# Notebook: fitting a nanobody to a thioesterase-like domain

The target is the fluoroacetyl-CoA-specific thioesterase-like domain-containing protein from Actinomycetes; the stretch used here may be one domain of it.

Target sequence: MKPSTTELSCTVRHRVADRDTAAHWGNDLPVLATPVLLWLGETTAMRAVEEHLEDGEMTVGVSHDSAHLAPTPQGREVRISARLVERRGRRLVFEVAAYDDWELVFQGRHTRAVVRRDDFVELVRGKSEAAAGVTP

The binder is a nanobody of 120 residues, which reaches the target mainly through its three variable loops, CDR1, CDR2 and CDR3. Both chains are numbered straight through from the first residue shown, not by an antibody scheme.

Starting binder sequence: QVQLQESGGGLVQPGGSLRLSCAASGLDFKHSLMSWYRQAPGKERELVATTAPFSSFAQYADSVKGRFTISRDNAKNTVSLQMNSLKPEDTAVYYCNLRLSSYVGRTNYWGQGTQVTVSS

Predicted starting complex, target first:
Amino acid sequence: MKPSTTELSCTVRHRVADRDTAAHWGNDLPVLATPVLLWLGETTAMRAVEEHLEDGEMTVGVSHDSAHLAPTPQGREVRISARLVERRGRRLVFEVAAYDDWELVFQGRHTRAVVRRDDFVELVRGKSEAAAGVTP
Amino acid sequence: QVQLQESGGGLVQPGGSLRLSCAASGLDFKHSLMSWYRQAPGKERELVATTAPFSSFAQYADSVKGRFTISRDNAKNTVSLQMNSLKPEDTAVYYCNLRLSSYVGRTNYWGQGTQVTVSS
Repeated sequence: MKPSTTELSCTVRHRVADRDTAAHWGNDLPVLATPVLLWLGETTAMRAVEEHLEDGEMTVGVSHDSAHLAPTPQGREVRISARLVERRGRRLVFEVAAYDDWELVFQGRHTRAVVRRDDFVELVRGKSEAAAGVTP
Repeated sequence: QVQLQESGGGLVQPGGSLRLSCAASGLDFKHSLMSWYRQAPGKERELVATTAPFSSFAQYADSVKGRFTISRDNAKNTVSLQMNSLKPEDTAVYYCNLRLSSYVGRTNYWGQGTQVTVSS
């Protein structure tokens, strides 16, 4: 990954659709579901560093440590921001926050790892081809 | 259960400083939104400052910007309010607030308050 002295960040806007609600995710409530915020946080973080990846590099999700602080009704907009705050070797730590029209609704940290795409694809392929019972 | 305990209030002259502290127990402090509120006699409780679980995120009432600083220590389960350049209008009971989200809304927990008096 290329070095940078510029802060790497991205902000996206997202309108809460029916498929984004807790009703669609196993609870019968017309409010933005927590997994959707995690997903949006990841994709926003990926966009924040996209132009600083070298050829053949990608990032993969490692961990989340965050809180869903308030509900957002279906049909309303959330704004999601991801900012690179720490770089430790191949690990990238993002601060992720989301707002609706009223307040901060989500905040925390998300960690991604920079990998070679071809190496990662080969790792997954190797696992898929492993013989049954290799791990007793 | 959940307990919030404020400390650090007192009497101070205009232009002075105080540092408030709030200790939390019985909850997942690290994932909670922490705030300071204040209430002067005969007035409604108002937000002073808020800090998020994981960041340098801080929001302040316009009346305290540049004078007050909120901070948190997740290892010690404490949130603090550094109050500088205090004015008589800062006189109030200061309350620590912890907010959790839930399926049906938000749950707010409050401390008992600590008195801050700014007077000549």

Everything below, structures and outcomes alike, is computed from models and not measured, so each binding effect is a prediction.

In the starting pose, all three loops touch the target. In CDR1, the binder's Lys30 forms a salt bridge with the target's Asp65, His31 hydrogen-bonds to the same aspartate and rests on Ala67, and Leu33 meets Leu69. In CDR2, Ala52 and Pro53 lie against Gln107, Pro53 also reaches Leu69, and Ser55 hydrogen-bonds to Glu95 and Gln107. Phe54 covers Asp65, Gly108 and Arg109, while its backbone hydrogen-bonds to Gln107. Phe57 sits on Tyr99 and Leu104. In CDR3, Arg99 and Arg106 both pair with Glu103, Ser101 hydrogen-bonds to the backbone of His68 and touches Leu69, and Tyr103 leans on Asn27 and Leu29. This design is the first running best.

## Histidine 31 to tryptophan, alanine 52 to glycine, tyrosine 103 to leucine

This variant makes one change in each loop. Given all three, it is expected to fall short of the running best in binding the target. The old side chains touch Asp65 and Ala67 (His31), Gln107 (Ala52), and Asn27 and Leu29 (Tyr103). The model gives no reliable placement for their replacements, so the new contacts cannot be read, and the loss cannot be assigned to any one change.

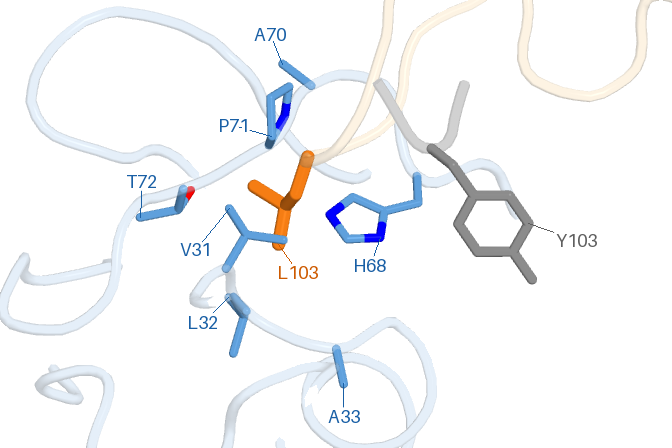
Tyrosine 103 to leucine, laid onto the earlier design's pose near target residues His68, Ala70 and Pro71, with the old side chain gray, the new one orange and the target blue. Dashes in these pictures mark polar contacts in a single prediction; some don't hold up in repeat predictions, and the text doesn't count them.

## Histidine 31 to tryptophan

The CDR1 change now stands alone on the starting design. As a result of histidine 31 to tryptophan, predicted affinity decreases. His31 had a hydrogen bond to the target's Asp65 and a contact with Ala67; Trp31 cannot be placed with confidence. Tryptophan is much larger than histidine, so it may not fit the space this pose leaves.

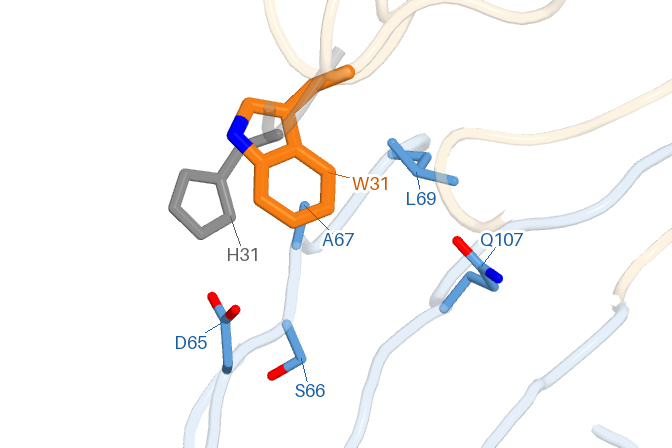
Histidine 31 to tryptophan, with target residues Asp65, Ser66, Ala67, Leu69 and Gln107.

## Histidine 31 to tryptophan, asparagine 108 to aspartate

The same CDR1 change is joined by one in CDR3. The double variant, set against the running best, is modelled as a weaker binder of the target. Asn108 has no steady contact with the target to lose, and neither new side chain has a dependable position. Tryptophan 31 already lowers the prediction by itself, so what aspartate 108 adds is unknown.

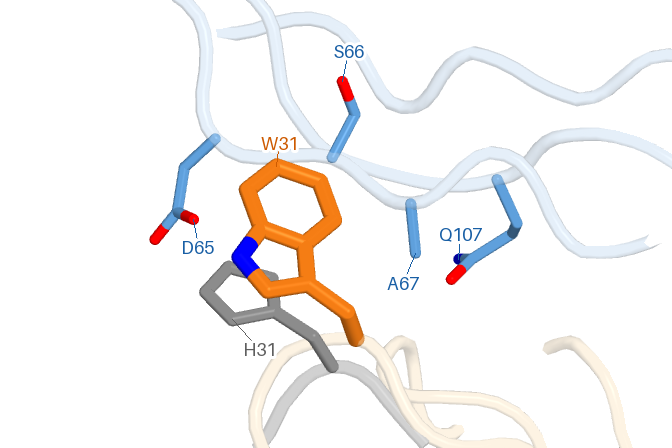
Histidine 31 to tryptophan, laid onto the earlier design's pose beside target residues Asp65, Ser66, Ala67 and Gln107.

## Histidine 31 to tryptophan, alanine 52 to glycine, proline 53 to threonine

One CDR1 change meets two neighboring changes in CDR2. Flag on this trio: a possible affinity gain, and a large one by prediction. The binder shifts on the target. Trp31 now spreads over Asp65, Ser66, Ala67, Gln107 and Gly108, and its backbone hydrogen-bonds to Gln107. Thr53 bonds to Gln107 through both backbone and side chain, where Pro53 only touched Gln107 and Leu69. Gly52 keeps a light touch on Leu104 and Gln107.

Around them, Leu33 reaches Leu104, Phe54 reaches Glu95, and Ser56 hydrogen-bonds to Arg83. Phe54 gives up Asp65 and its backbone bond to Gln107, and Phe57 leaves Leu104. The broad tryptophan probably helps in this new pose, but the three changes arrive together and share the credit. All three are carried forward.

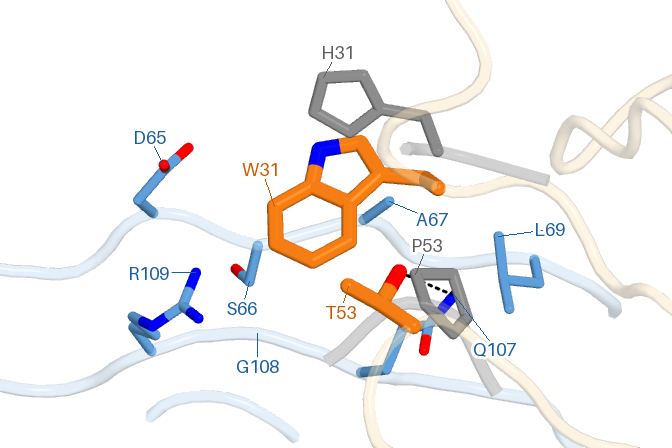
Histidine 31 to tryptophan and proline 53 to threonine, with the old binder laid onto the new pose, near target residues Asp65, Ala67, Leu69, Gln107 and Arg109.

## Serine 32 to tyrosine, threonine 53 to serine, phenylalanine 54 to glutamate

One change falls in CDR1 and two in CDR2. In this binder, the combination is computed to reduce binding sharply. Ser32 only grazes the target's Gln107, but Thr53 hydrogen-bonds to it, and Phe54 covers Glu95, Gly108 and Arg109. None of the replacements settles in a trustworthy position. Glutamate lacks phenylalanine's aromatic ring and would bring a negative charge near Glu95, a plausible part of the loss, though the changes are not separated.

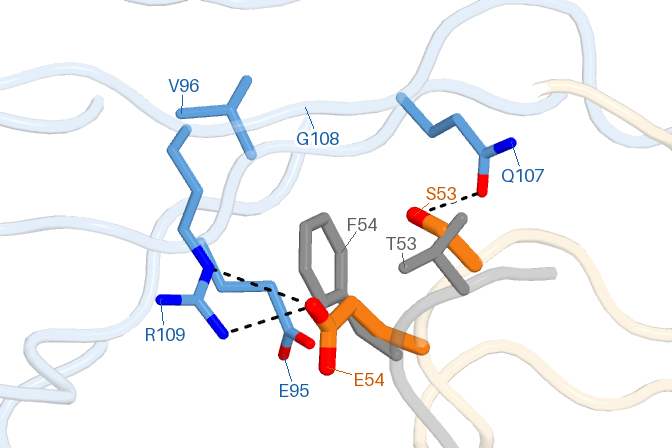
Phenylalanine 54 to glutamate and threonine 53 to serine, with target residues Glu95, Val96, Gln107, Gly108 and Arg109.

## Glycine 52 to serine, serine 56 to glycine, phenylalanine 57 to isoleucine

All three changes are in CDR2. On the matter of this trio, predicted binding suffers badly. Before the change, Ser56 hydrogen-bonds to the target's Arg83 and lies against it. Phe57 sits among Ser81, Glu95, Val96 and Ala97, with a backbone hydrogen bond to Tyr99. The replacements have no clear placement. Glycine has no side chain to offer Arg83, and isoleucine has no aromatic ring; either could contribute, as could serine 52.

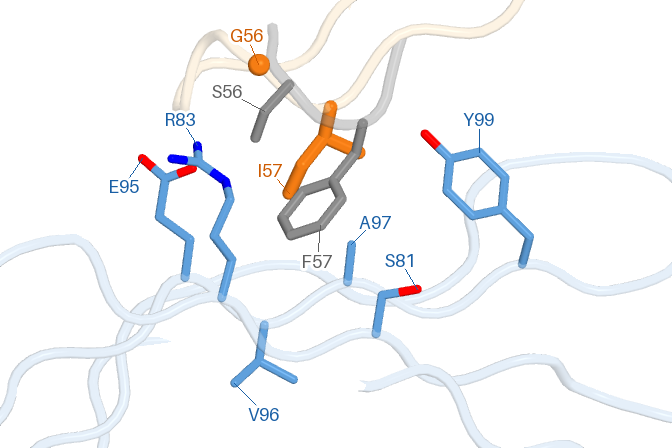
Phenylalanine 57 to isoleucine and serine 56 to glycine, with target residues Ser81, Arg83, Glu95, Val96, Ala97 and Tyr99.

## Tryptophan 31 to histidine

This single change restores the starting residue in CDR1 while glycine 52 and threonine 53 stay. Given tryptophan 31 to histidine, the variant is expected to fall far short of the running best in binding the target. Trp31 touches five target residues, from Asp65 to Gly108, and its backbone bonds to Gln107; His31 finds no reliable position here. Histidine is smaller and probably cannot cover the same surface. Together with the earlier single change, this shows that the value of tryptophan depends on its surroundings.

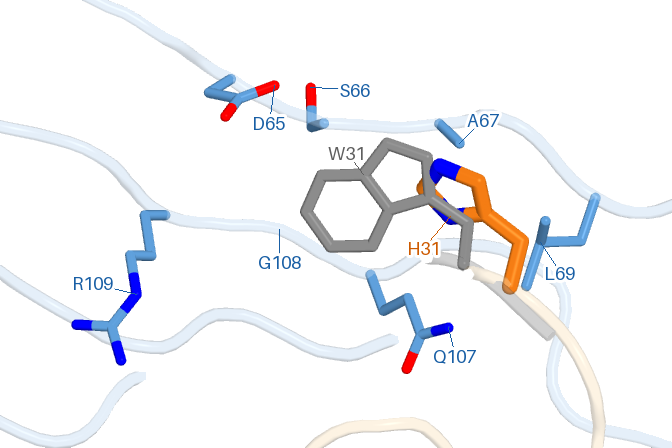
Tryptophan 31 to histidine, with target residues Asp65, Ser66, Ala67, Gln107 and Gly108.

## Glycine 52 to threonine

Position 52 in CDR2 gains a branched side chain. As a result of glycine 52 to threonine, predicted affinity decreases. Thr52 makes fuller contact with the target's Leu104 and Gln107 than glycine did. Yet Ser56 loses its hydrogen bond to Arg83, Phe57 its backbone bond to Tyr99, and Arg99 its salt bridge with Glu103. The added bulk may push its neighbors out of place, which would cost more than the new contacts return.

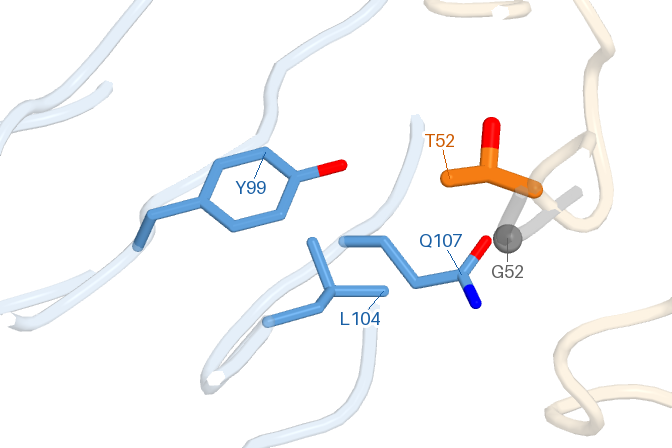
Glycine 52 to threonine, with target residues Tyr99, Leu104 and Gln107.

## Glutamine 59 to methionine

This change sits at the end of CDR2. The methionine 59 variant, set against the running best, is computed to be an equivalent binder of the target. Gln59 rests on the target's Tyr99, and Met59 does the same. The two side chains are similar in length, so either can probably lie against the tyrosine. The running best keeps glutamine.

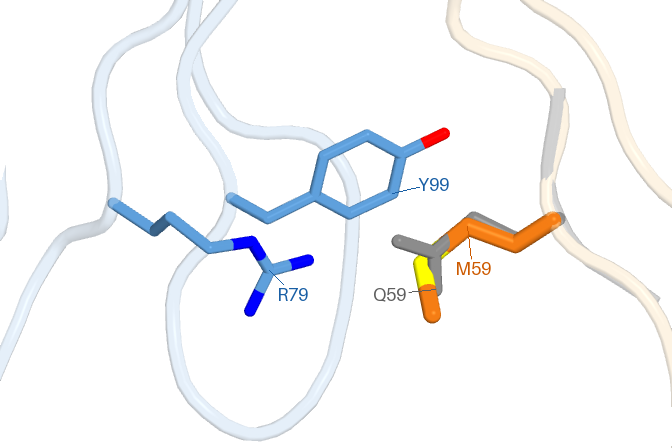
Glutamine 59 to methionine, with target residues Arg79 and Tyr99.

## Tryptophan 31 to tyrosine, threonine 53 to serine

A smaller aromatic residue enters CDR1, and a smaller hydroxyl residue enters CDR2. Flag on this pair: a possible affinity loss, predicted to be large. Trp31 and Thr53 both bond to the target's Gln107, and the tryptophan also covers its neighbors. Neither replacement has a confident position. Tyrosine keeps an aromatic ring but is smaller than tryptophan, so lost coverage is a likely factor; the share due to serine 53 is unknown.

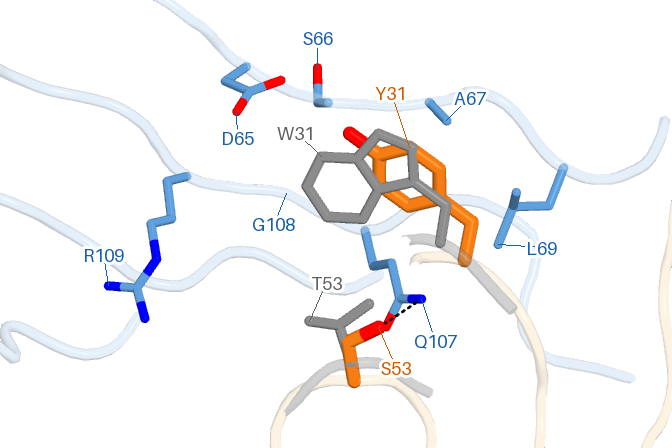
Tryptophan 31 to tyrosine and threonine 53 to serine, with target residues Asp65, Ser66, Ala67, Gln107 and Gly108.

## Glycine 52 to asparagine, phenylalanine 54 to valine

Both changes are in CDR2. In this binder, the pair is predicted to reduce binding greatly. Gly52 only skims the target's Leu104 and Gln107, while Phe54 covers Glu95, Gly108 and Arg109. The new side chains are not placed reliably. Valine is smaller than phenylalanine and has no ring, which may leave that surface poorly covered, but the added bulk of asparagine 52 could matter too.

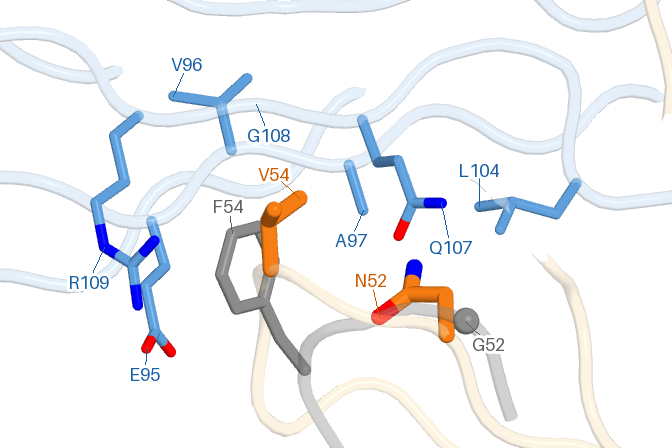
Phenylalanine 54 to valine and glycine 52 to asparagine, laid onto the earlier design's pose near target residues Glu95, Leu104, Gln107, Gly108 and Arg109.

## Tyrosine 103 to leucine

The CDR3 change from the first variant returns alone, now in the shifted pose. On the matter of tyrosine 103 to leucine, predicted binding improves. Tyr103 touches the target's His68, Ala70 and Pro71, and Leu103 touches the same three. Elsewhere, Phe57 gains contact with Arg83. Leucine's smaller, wholly nonpolar side chain may suit Ala70 and Pro71 better, but the contacts alone hardly explain the gain. Leucine 103 is carried forward with the earlier three changes.

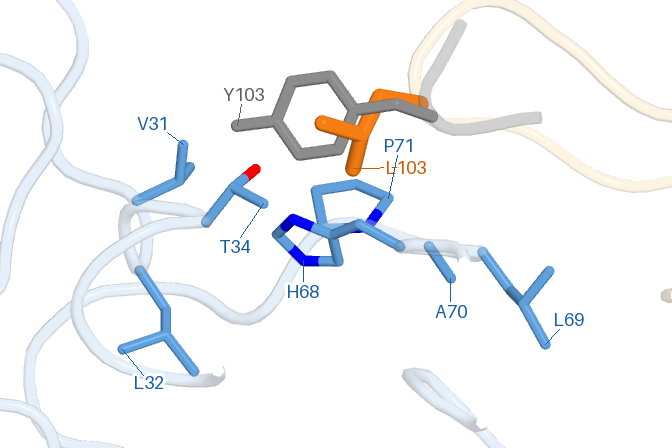
Tyrosine 103 to leucine, with target residues His68, Leu69, Ala70 and Pro71.

## Serine 101 to aspartate

This change puts a negative charge in CDR3. Given serine 101 to aspartate, the variant is expected to fall short of the running best in binding the target. Ser101 and Asp101 both rest on the target's Leu69, but the aspartate also comes close to Glu103, which carries the same charge. Phe57 loses its contact with Arg83. Repulsion between the two acids is a reasonable inference for the drop.

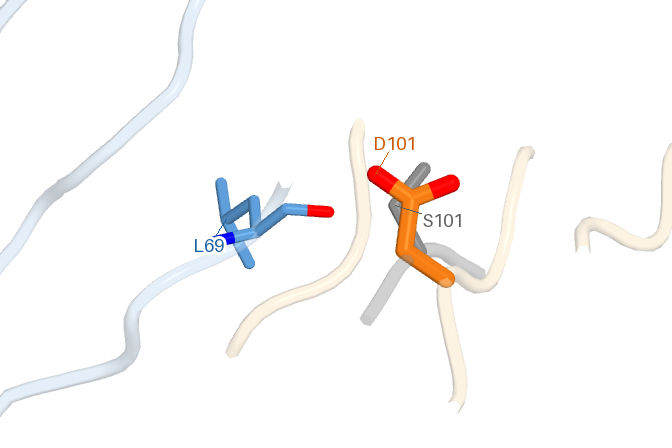
Serine 101 to aspartate, with target residue Leu69.

## Aspartate 28 to asparagine, phenylalanine 29 to tyrosine

Two neighbors change at the start of CDR1. As a result of this pair, predicted affinity increases. Neither original residue has a steady contact with the target. Asn28 gains none, and Tyr29 finds only a faint touch on Ala67, while Arg99 loses its salt bridge with Glu103. The contacts do not explain the gain, and the two changes are not separated. Both are carried forward.

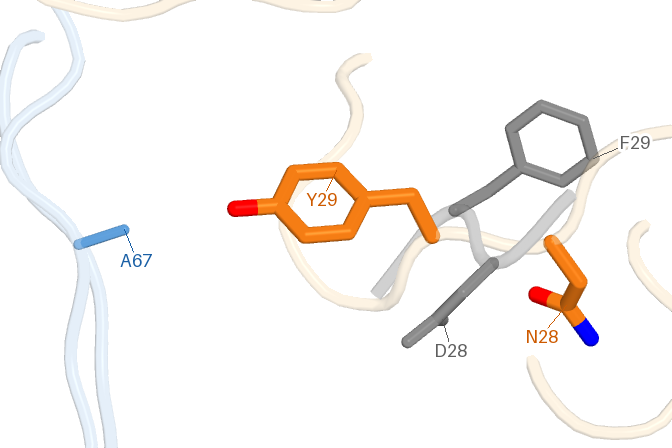
Phenylalanine 29 to tyrosine and aspartate 28 to asparagine, with target residue Ala67.

## Serine 101 to aspartate, with asparagine 28 and tyrosine 29

The CDR3 change is repeated on the updated design. The aspartate 101 variant, set against the running best, is again modelled as a weaker binder of the target. Contact with the target's Leu69 persists, and Arg99 even recovers its salt bridge with Glu103. That recovered pairing does not rescue the prediction. An added negative charge in a region that holds Glu103 remains a possible cost, though no close clash of charges appears this time.

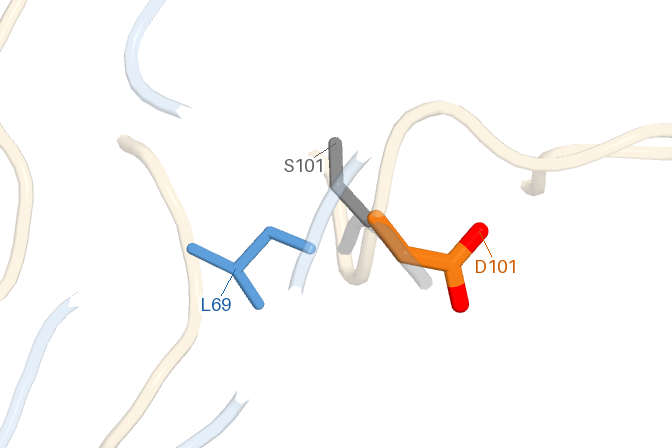
Serine 101 to aspartate in the updated design, with target residue Leu69.

## Tryptophan 31 to tyrosine, serine 101 to tyrosine, leucine 103 to tyrosine

Three tyrosines enter, one in CDR1 and two in CDR3. Flag on this trio: a possible affinity loss, again predicted to be large. Tyr31 hydrogen-bonds to Asp65 and to the backbone of Asp65 and Ser66, but gives up the backbone bond to Gln107 and the contact with Gly108. Tyr101 only brushes Leu69, Tyr103 has no steady contact, and Ser102 loses its backbone pairing with Leu69. Ser56 gains a hydrogen bond to Glu95, and Phe57 gains contact with Ala82. The smaller ring at 31 may again cover too little, but the CDR3 losses could weigh as much.

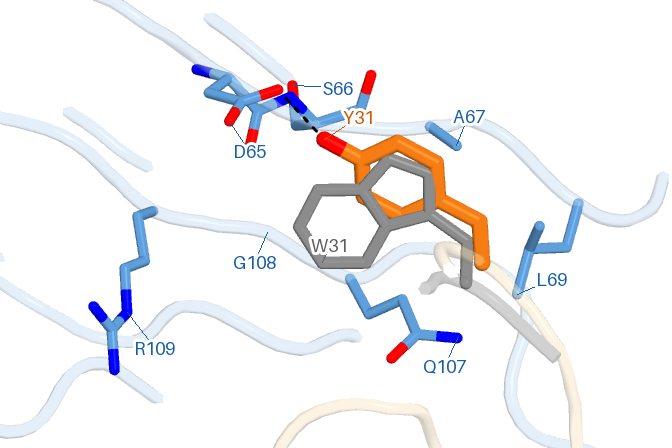
Tryptophan 31 to tyrosine, with target residues Asp65, Ser66, Ala67, Gln107 and Gly108.

## Serine 56 to asparagine, phenylalanine 57 to leucine, serine 102 to arginine

Two changes fall in CDR2 and one in CDR3. In this binder, the trio is predicted to reduce binding. Asn56 keeps the hydrogen bond to the target's Arg83 but not the closer packing. Leu57 keeps the backbone bond to Tyr99, yet trades Ser81, Arg83, Glu95, Val96 and Ala97 for Tyr99, Leu104 and Gln107. Arg102 keeps the backbone pairing with Leu69 and adds a salt bridge with Glu103.

Nearby, Trp31 gains a hydrogen bond to Asp65, Arg99 a salt bridge with Glu103, and Ser101 a hydrogen bond to the backbone of His68. Arg106 loses its own bridge to Glu103, and Leu33 leaves Leu104. Losing the aromatic ring at 57 is one likely cost that the added polar contacts do not repay, but no change is isolated.

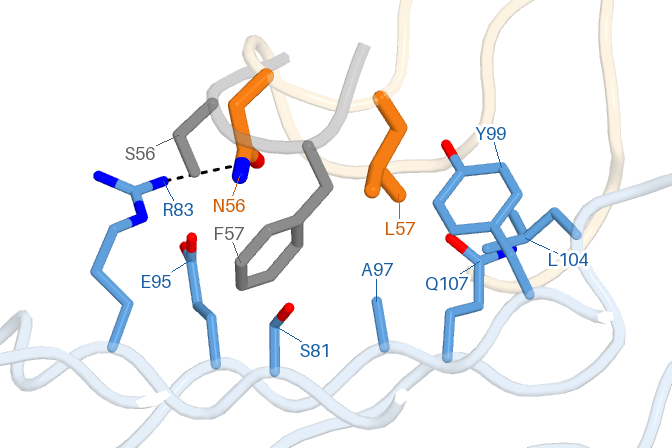
Phenylalanine 57 to leucine and serine 56 to asparagine, with target residues Ser81, Arg83, Glu95, Ala97, Tyr99 and Leu104.

## Leucine 33 to valine, serine 101 to aspartate

A trimmed CDR1 side chain accompanies the CDR3 acid. On the matter of this pair, predicted binding is essentially unaffected. Val33 grazes the target's Leu69 and Leu104, where Leu33 met Leu104 more fully, and Asp101 has only a light touch on Leu69. Leu103 loses His68, Ala70 and Pro71, while Arg99 regains its salt bridge with Glu103 and Ser102 hydrogen-bonds to that glutamate. The gains may offset the losses, but the contacts do not settle why aspartate 101 costs nothing overall here. The running best stays as it was.

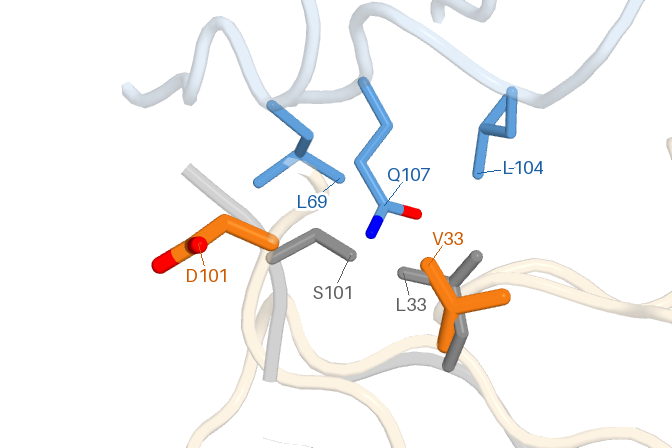
Leucine 33 to valine and serine 101 to aspartate, with target residues Leu69, Leu104 and Gln107.

## The best design

The overall best is the design with asparagine 28, tyrosine 29, tryptophan 31, glycine 52, threonine 53 and leucine 103. It is predicted to bind far better than the start, and its modelled interface is confident.

Final binder sequence: QVQLQESGGGLVQPGGSLRLSCAASGLNYKWSLMSWYRQAPGKERELVATTGTFSSFAQYADSVKGRFTISRDNAKNTVSLQMNSLKPEDTAVYYCNLRLSSLVGRTNYWGQGTQVTVSS

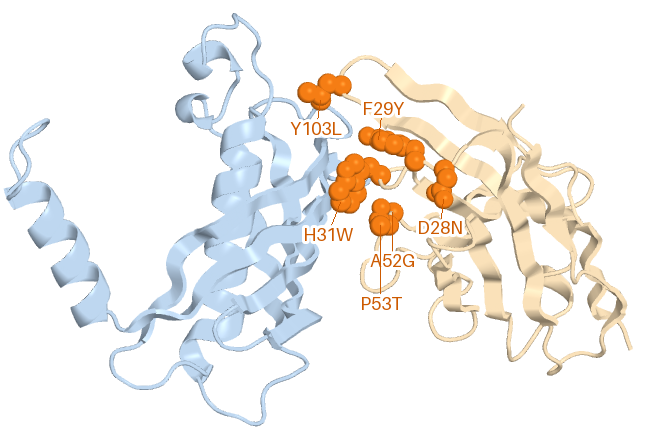
The whole final complex, with the target pale blue, the binder pale orange and the side chains that differ from the start shown as orange spheres.

## What this target wants from a binder

The predictions favor a broad aromatic surface from CDR1 and CDR2 laid across the target's strands. Position 31 wants tryptophan over Asp65, Ser66, Ala67, Gln107 and Gly108, but only once the neighboring CDR2 residues allow the shifted pose. In that pose, histidine alone is much worse, and both variants with tyrosine there also fall, though in company. Phenylalanine is favored at 54, against Glu95, Gly108 and Arg109, and at 57, among Ser81, Arg83, Glu95, Val96 and Ala97. Every variant that removes either ring loses ground, always alongside other changes.

Between these anchors, small or polar residues serve best. Glycine suits 52, where threonine alone does harm. Threonine at 53 bonds to Gln107, and serine at 56 bonds to Arg83, but neither is tested alone. Position 59 only needs to rest on Tyr99, and glutamine and methionine do so equally well.

In CDR3, leucine at 103 is favored over tyrosine beside His68, Ala70 and Pro71, though its contacts vanish in one variant that holds level. Serine at 101 is the safer choice near Leu69 and Glu103; aspartate alone lowers the prediction twice, and is neutral only alongside valine 33. Lys30 and Arg106 supply positive charge to Asp65 and Glu103, a sensible match that no variant tests directly. The main things to avoid are shrinking the aromatic anchors, adding bulk at 52, and placing acid near Glu103. A new contact is no guarantee of a gain: several variants add salt bridges or hydrogen bonds and are still predicted to bind less well.